# Side-chain replacements in a minibinder against a Brevundimonas BLUF domain protein

The binder covers a helix and neighbouring loops on a BLUF domain-containing protein from Brevundimonas sp. Threonine, leucine, valine and alanine make much of this surface nonpolar, while aspartates and exposed backbone groups offer polar partners.

Target sequence: MTDLLRTVFVCKTAAAVGATTLSVAQILGASDRNNRRDHLTSIMLFHAGQVLQAVEGQRGDLDRLLTRLREDGRIQTLKVLATTPIPHRRFAAPAALCGLSDASVARRLDGRALDDLTAAEAEDMLASCIVAPAEAA

The starting design is a helical minibinder of 63 residues: MKEKQKEIIQKYRKYFPKSVLEYYVKKFNENPEEVKKVKDEEYDDEEFKKRAKEVVEELEKLQ

Predicted complex (target, then binder):
């Protein structure tokens, strides 16, 4: 029996972590490796030192991921917005990058931070990440 | 994405996941001066930094 879940959460990173090009690349690379190992698929959106993510997998693997993130010194806060049972995976890659341009994300946020979003708003943002073509920026 | 940028992605896929390379290209198109800072940043993983610097330099050559 496979119990697939999708957890949507926001991380706020320490200082320049997640705000610089190198640090975002490092986070993407580490997420790809760790999620591939742990049979997780995900999509990630980086904005202003915060990371909005939706991650899919089995409960045990998701719980281990969240535990690792809460213990990561580079992460100041982790806010879980929703956890939902799902019949099948929506994401194909271990760590996909949101297809929205930085300008589109900023416009949708309208001066708010990612951790100001409600669960419904965050899910709408991530749904837009999937539908938007990567080259649309 | 330009065809030459896709060639850079294919060249470096052995060192980085596709999402990382797409991120470098995306950020280079949006704000190349921020991406160029990668070459000067301190970082504990020397191999990652070396290959990241190479990707940025290849993108710069296309300008």
């Amino acid at each position: 029996m496979t119990d697939l879940l999708r957890t949507v959460f926001v991380c706020k990173t320490a200082a320049a972590v997640g705000a610089t090009t190198l640090s975002v690349a490092q986070i993407l690379g580490a997420s790809d490796r760790n999620n591939r190992r742990d049979h997780l698929t995900s999509i990630m959106l980086f904005h202003a030192g915060q990371v909005l993510q939706a991650v899919e997998g089995q409960r045990g693997d998701l719980d281990r991921l969240l535990t690792r993130l809460r213990e990561d010194g580079r992460i100041q806060t982790l806010k879980v917005l929703a956890t939902t049972p799902i019949p099948h995976r929506r994401f194909a890659a271990p760590a996909a990058l949101c297809g929205l341009s930085d300008a589109s994300v900023a416009r949708r946020l309208d001066g708010r931070a990612l951790d100001d979003l409600t669960a419904a708003e965050a899910e709408d943002m991530l749904a837009s990440c999937i539908v938007a073509p990567a080259e649309a920026a | 994405m330009k065809e030459k940028q896709k060639e850079i992605i294919q060249k470096y896929r052995k060192y980085f996941p596709k999402s990382v390379l797409e991120y470098y290209v995306k950020k280079f198109n949006e704000n190349p001066e921020e991406v160029k800072k990668v070459k000067d940043e301190e970082y504990d993983d020397e191999e990652f930094k070396k290959r990241a610097k190479e990707v940025v330099e290849e993108l710069e050559k296309l300008q």

The structures and effects on binding described here are computed, so they are plausible estimates and not measurements. Each trial modifies the parent sequence, meaning the best design so far, and is compared with it.

## Trial 1: V20I

V20I greatly reduces predicted binding. Val20, in the binder's second helix, rests against Ala25 and Leu28 of the target helix, and with isoleucine there the binder cannot be placed reliably. The replacement adds only a methylene group, which suggests very little spare room.

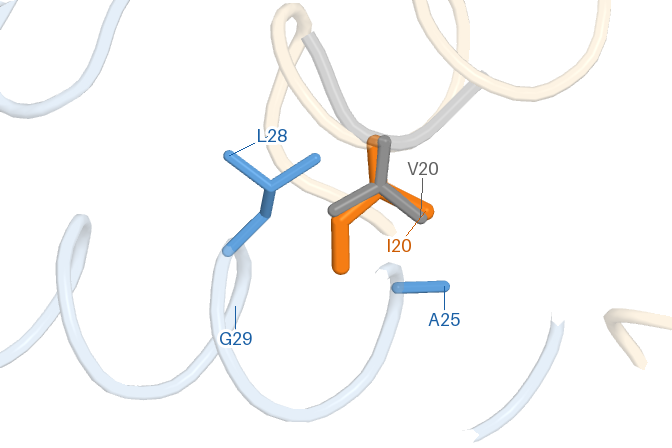
V20I beside target Ala25, Leu28 and Gly29, with the old side chain in gray, the new one in orange and target residues in blue. Here and below, any dashes link polar atoms that lie close in one sampled model; the text goes by what most predictions agree on, which may be fewer bonds.

## Trial 2: E22A/E41R

With E22A/E41R, predicted binding is sharply reduced. In the parent sequence, Glu22 of the second helix only grazes target Leu97, while Glu41, in a loop, lies against target Leu22. The variant has no dependable bound structure. Reversing the loop residue's charge may disturb its position, but the two replacements cannot be judged separately.

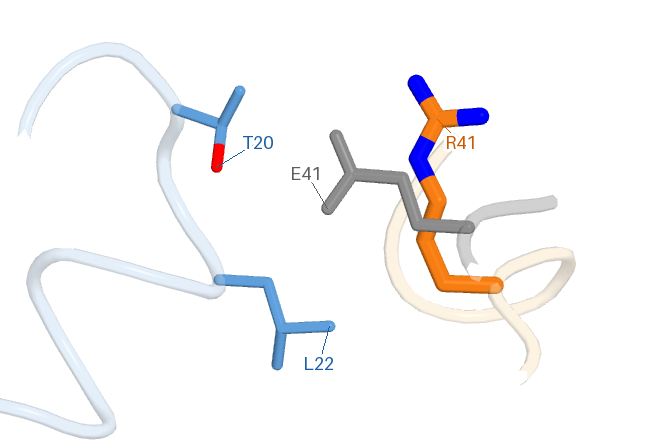
E41R with target Thr20 and Leu22.

## Trial 3: Y23F

Y23F leaves predicted binding essentially unchanged, and the parent sequence stays. Either ring, projecting from the binder's second helix, meets target Thr21, Val24, Ala25, Leu28 and Leu97. The tyrosine hydroxyl therefore seems dispensable on this mostly nonpolar patch.

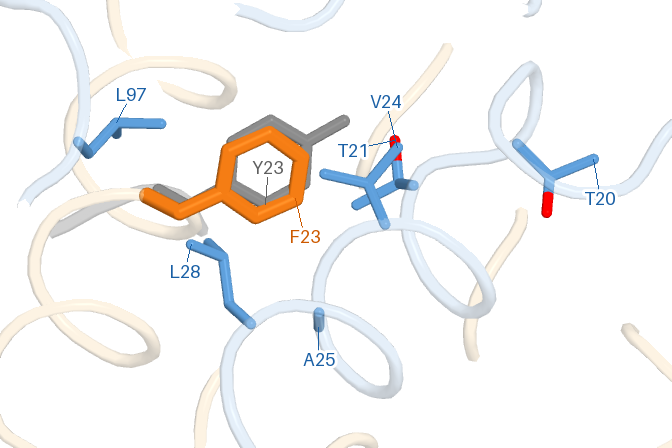
Y23F among target Thr21, Val24, Ala25, Leu28 and Leu97.

## Trial 4: K27R/F48M

K27R/F48M improves predicted binding and becomes the parent sequence. In the binder's second helix, Arg27 keeps the salt bridge that lysine makes with target Asp102. In the fourth helix, Met48 gives up the phenylalanine's contacts with target Leu22, Ala25 and Gln26, and binder Tyr43 loses its hydrogen bond to target Gln26.

These losses do not explain a gain. Arginine's broad guanidinium group may suit the site better, but neither replacement is tested alone.

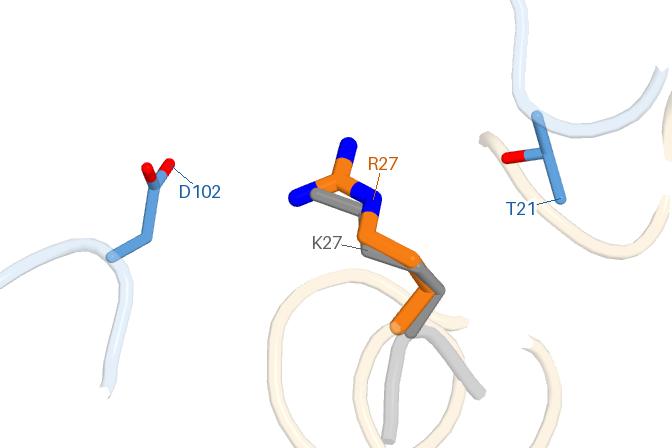
K27R with target Thr21 and Asp102.

## Trial 5: E22T/E41P

E22T/E41P brings a large reduction in predicted binding. Binder Glu22 normally brushes target Leu97 and binder Glu41 leans on target Leu22, but the variant's placement is too uncertain to assign contacts. Either replacement could strain the binder, since β-branched threonine is a poor helix former and proline restricts the backbone of a loop.

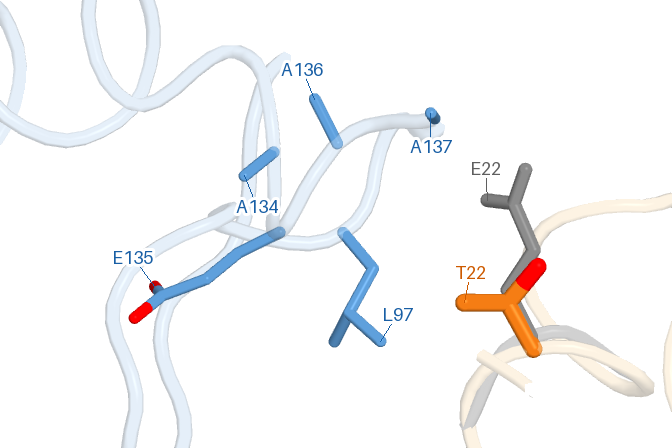
E22T near target Leu97 and the stretch from Ala134 to Ala137.

## Trial 6: K18R/E34Q

After K18R/E34Q, predicted binding is reduced. Binder position 18, in the second helix, makes no lasting target contact as lysine or arginine. Glu34, in the binder's third helix, skims target Ala19, Thr20 and Thr21, whereas glutamine reaches only Thr21. Such faint contacts explain little, though removing a negative charge might alter interactions within the binder.

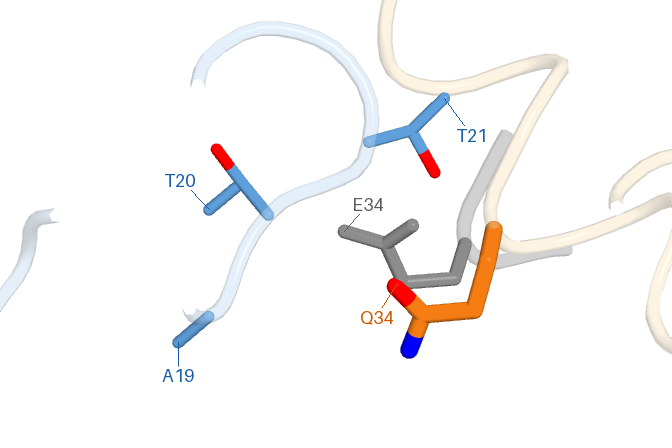
E34Q beside target Ala19, Thr20 and Thr21.

## Trial 7: Y23F

Made on the parent sequence carrying Arg27 and Met48, Y23F again leaves predicted binding about the same and is not kept. The ring retains its contacts with the target helix and target Leu97. Nearby, binder Arg27 trades its salt bridge with target Asp102 for a hydrogen bond to target Thr21, suggesting that it can use either partner.

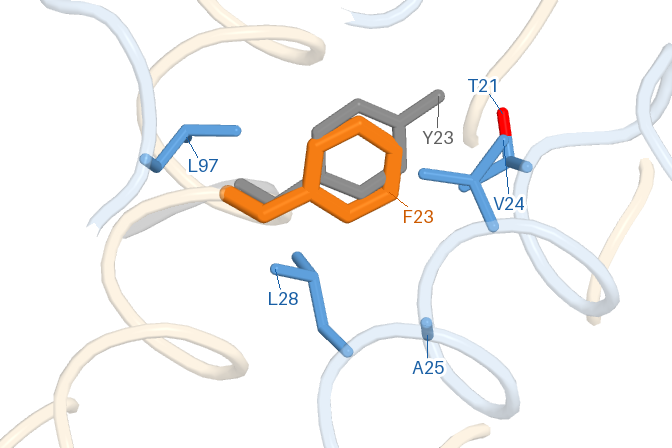
Y23F with target Thr21, Val24, Ala25, Leu28 and Leu97.

## Trial 8: R27V/E34P

R27V/E34P reduces predicted binding severely. Short, uncharged valine at binder position 27 loses the salt bridge to target Asp102 and only grazes target Thr21. Binder Pro34 also brushes Thr21, without the glutamate's light contacts with target Ala19 and Thr20. The missing charge pair is a plausible cause, as is proline distorting the third helix.

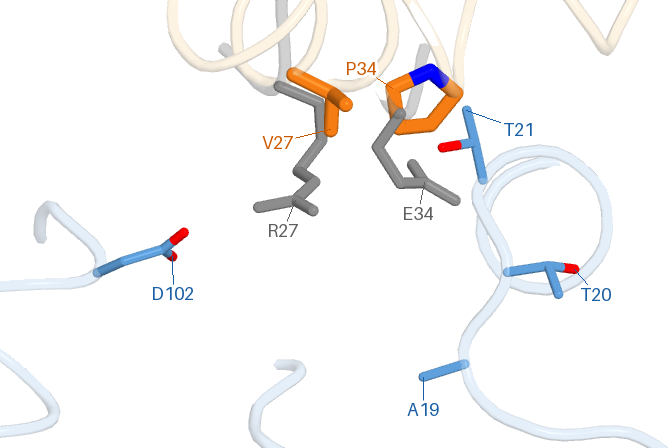
R27V and E34P with target Ala19, Thr20, Thr21 and Asp102.

## Trial 9: V20W

With V20W, predicted binding is greatly reduced. Binder Val20 sits against target Leu28 in this parent sequence, and tryptophan leaves no trustworthy model of the complex. Together with V20I, this suggests that the two helices approach too closely here to admit a larger side chain.

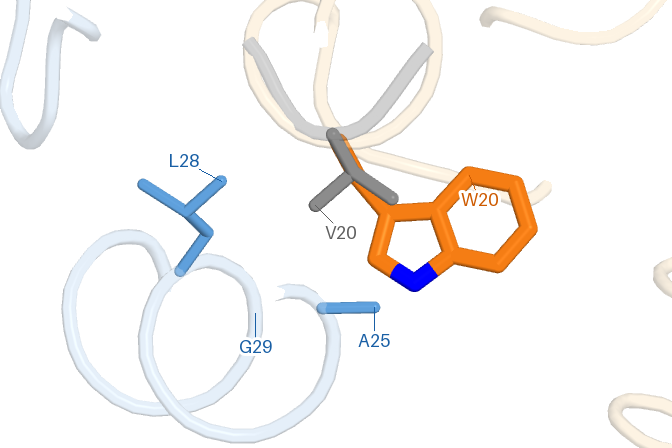
V20W facing target Ala25, Leu28 and Gly29.

## Trial 10: Y24L/E34I

Y24L/E34I strongly reduces predicted binding. Tyr24, in the binder's second helix, covers target Thr21 and Ala25, whereas leucine scarcely reaches Thr21. Binder Ile34 keeps only a glancing contact with the same threonine.

New contacts appear, from binder Pro17 to target Gly29 and from binder Val20 and Met48 to target Ala25, but they do not compensate. Loss of the ring's flat surface is a likely cause, although E34I may contribute.

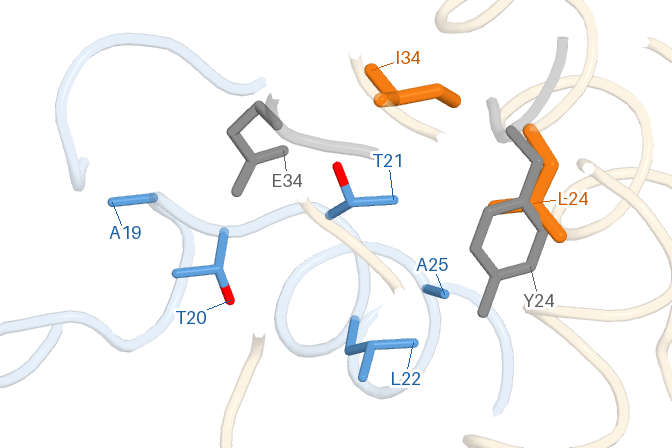
Y24L and E34I with target Ala19, Thr20, Thr21, Leu22 and Ala25.

## Trial 11: E22R/K26N

E22R/K26N makes no appreciable difference to predicted binding and is not carried forward. Binder Arg22 loses the glutamate's faint contact with target Leu97, and binder Asn26 loses the lysine's hydrogen bond to the backbone of target Leu100. Both second-helix contacts appear expendable, perhaps because water readily replaces them. This tolerance at position 22 also casts suspicion on the Glu41 replacements in trials 2 and 5.

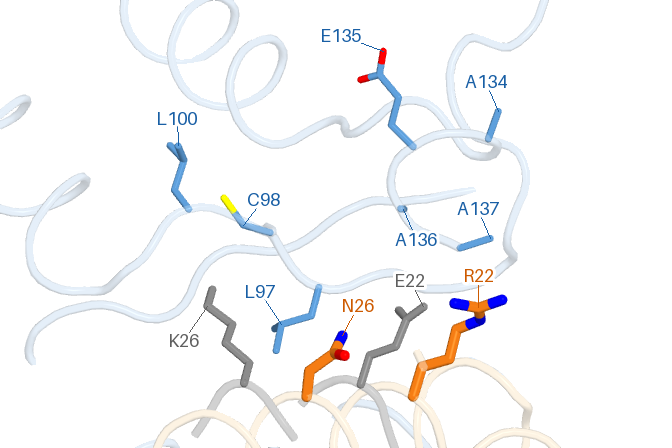
E22R and K26N near target Leu97, Cys98, Leu100 and Ala134 to Ala137.

## Trial 12: Y24F/V38R

Under Y24F/V38R, predicted binding is reduced by a wide margin. Binder Tyr24 contacts target Thr21 and Ala25, and Val38, in the binder's third helix, fits against target Thr21 and Leu22. The variant finds no well-defined position on the target. A long, charged arginine is probably a poor substitute in that snug contact, but the missing tyrosine hydroxyl could matter too.

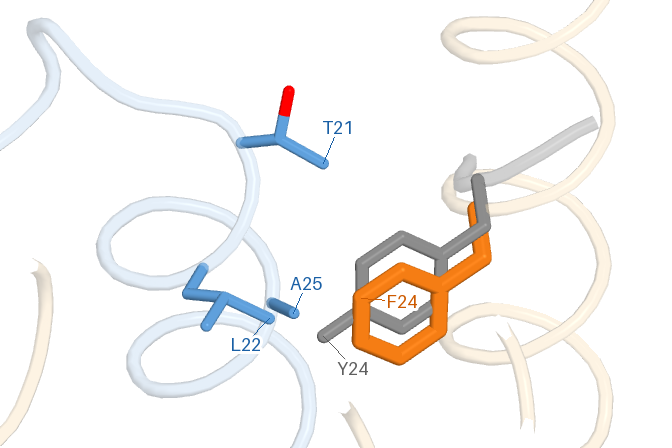
Y24F with target Thr21, Leu22 and Ala25.

## Trial 13: Y24W

Y24W alone greatly reduces predicted binding. Where the binder's tyrosine lies over target Thr21 and Ala25, tryptophan leaves the whole docking arrangement uncertain. Aromatic character is evidently not enough. A need for tyrosine's particular shape, and perhaps its hydroxyl, would fit the leucine, phenylalanine and tryptophan variants alike.

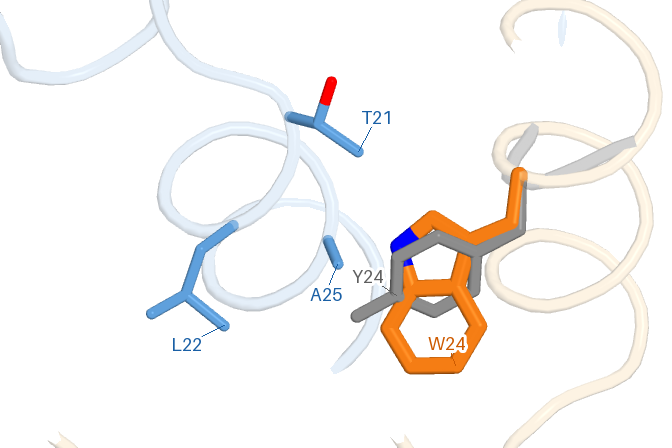
Y24W beside target Thr21, Leu22 and Ala25.

## Trial 14: S19W/E41S

S19W/E41S leaves predicted binding much reduced. Ser19, early in the binder's second helix, hydrogen-bonds to the backbone of target Ala95, while binder Glu41 contacts target Leu22. No reliable complex emerges for the variant. Tryptophan may be too bulky for so close an approach to the backbone, and serine at position 41 may be too short to cover the leucine.

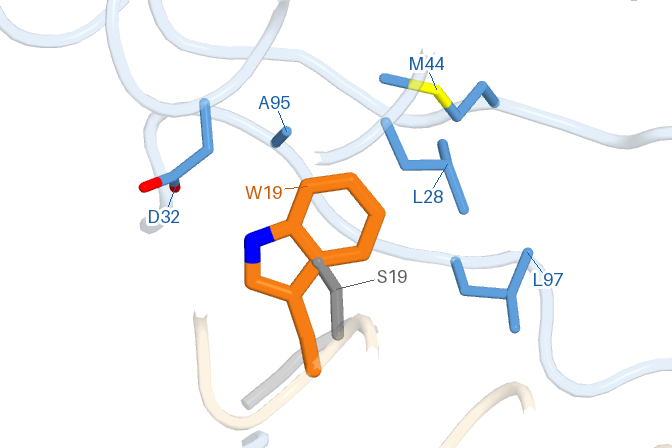
S19W among target Leu28, Asp32, Met44, Ala95 and Leu97.

## Trial 15: V35L

With V35L, predicted binding is improved, and the replacement joins the parent sequence. This residue of the binder's third helix makes only marginal contact with target Thr21 as either valine or leucine. However, binder Arg27 gains a hydrogen bond to that threonine. The benefit may be indirect: leucine favors helices more than valine does, and it could help position the neighbouring interface residues.

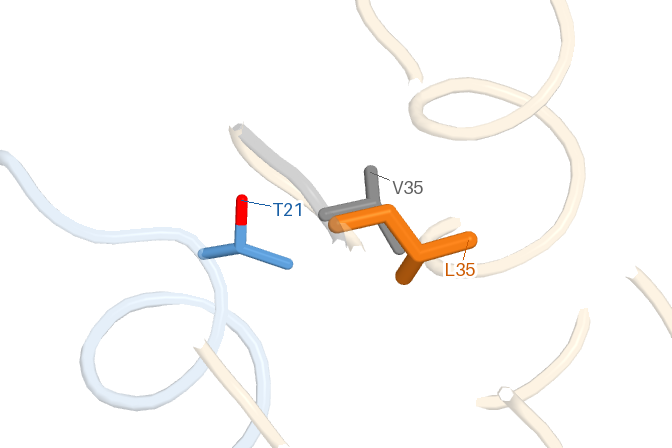
V35L near target Thr21.

## Trial 16: E3W/E41L

E3W/E41L sharply reduces predicted binding. In the binder's first helix, Trp3 loses a slight contact with target Ala137, and in the loop, Leu41 no longer meets target Leu22. Binder Tyr43 also leaves Leu22, while target Thr21 loses its contact with binder Tyr24 and its hydrogen bond from binder Arg27.

A more hydrophobic side chain thus does not guarantee better contact with a target leucine. Glu41 may help organize this side of the interface, although every trial that replaces it includes a second change.

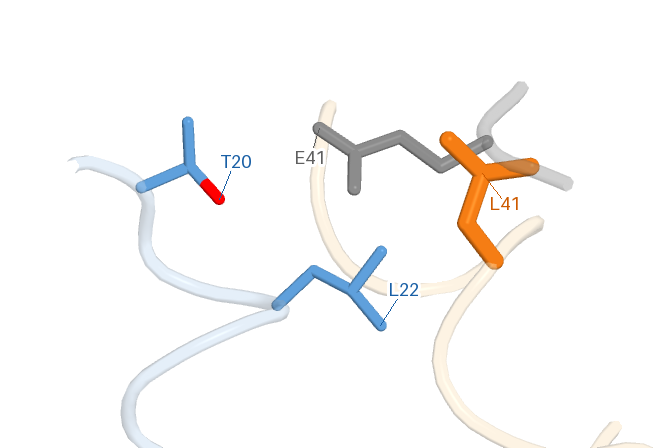
E41L with target Thr20 and Leu22.

## Trial 17: Y23F/M48F

Y23F/M48F improves predicted binding, and both replacements are kept. Binder Phe23 preserves the tyrosine's contacts, while the restored Phe48 covers target Leu22, Ala25 and Gln26, where methionine has no lasting hold. Binder Val20 regains target Ala25, binder Glu41 gains a hydrogen bond to target Thr20, and binder Arg27 loses its salt bridge to target Asp102.

Because Y23F alone is neutral in earlier parent sequences, the ring at position 48 is the likelier source of the gain, though it is not isolated here.

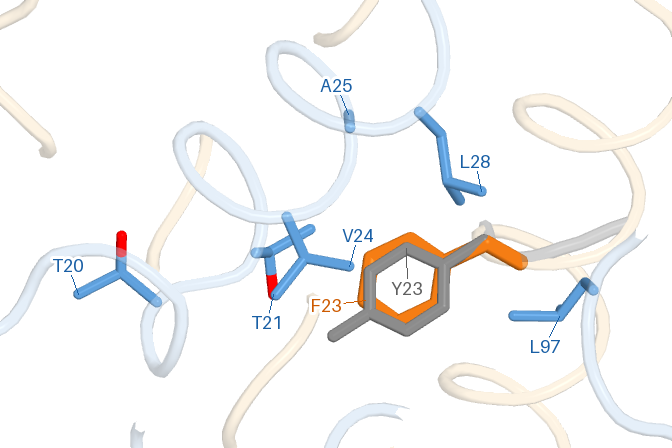
Y23F against target Thr21, Val24, Ala25, Leu28 and Leu97.

## The resulting design: Y23F/K27R/V35L

The best design overall comes from trial 17: MKEKQKEIIQKYRKYFPKSVLEFYVKRFNENPEELKKVKDEEYDDEEFKKRAKEVVEELEKLQ

It differs from the start by Y23F/K27R/V35L, with position 48 back at phenylalanine. Its predicted binding is greatly improved over the starting design, and its interface is modelled with confidence.

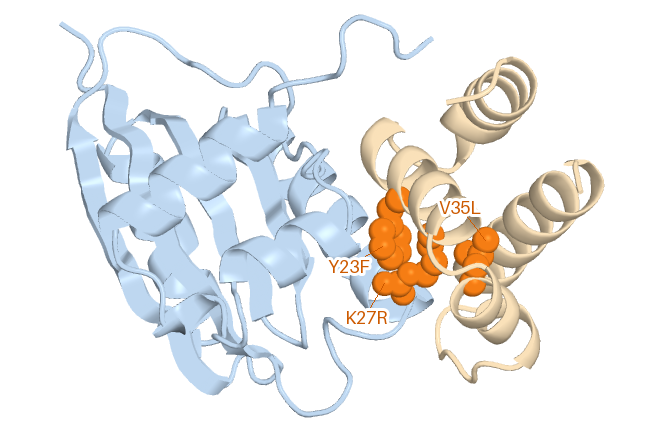
The final complex, with the target in pale blue, the binder in pale orange and side chains that differ from the start as orange spheres.

## What this target wants from a binder

The predictions favor close, largely nonpolar coverage of the target helix from Thr21 to Leu28. On the binder, that means a small valine at position 20, phenylalanine or tyrosine at 23, and tyrosine at 24. Binder Val38, Tyr43 and Phe48 surround target Leu22, and leucine is preferred to valine at binder position 35, on the fringe of the interface.

Around this core, the favored design has Ser19 bonding to the backbone of target Ala95, Glu41 meeting target Thr20 and Leu22, and a long hydrogen-bond donor, Arg27, that reaches target Thr21 or, in related designs, Asp102. Support for these three comes from paired replacements and is less certain. Binder positions 22 and 26 appear freer, at least toward arginine and asparagine respectively.

The predictions argue most directly against enlarging binder Val20 or putting tryptophan at 24. They also disfavor combinations that replace Tyr24, Glu34 or Glu41, add bulk at 19, put valine at 27 or bring arginine to 38.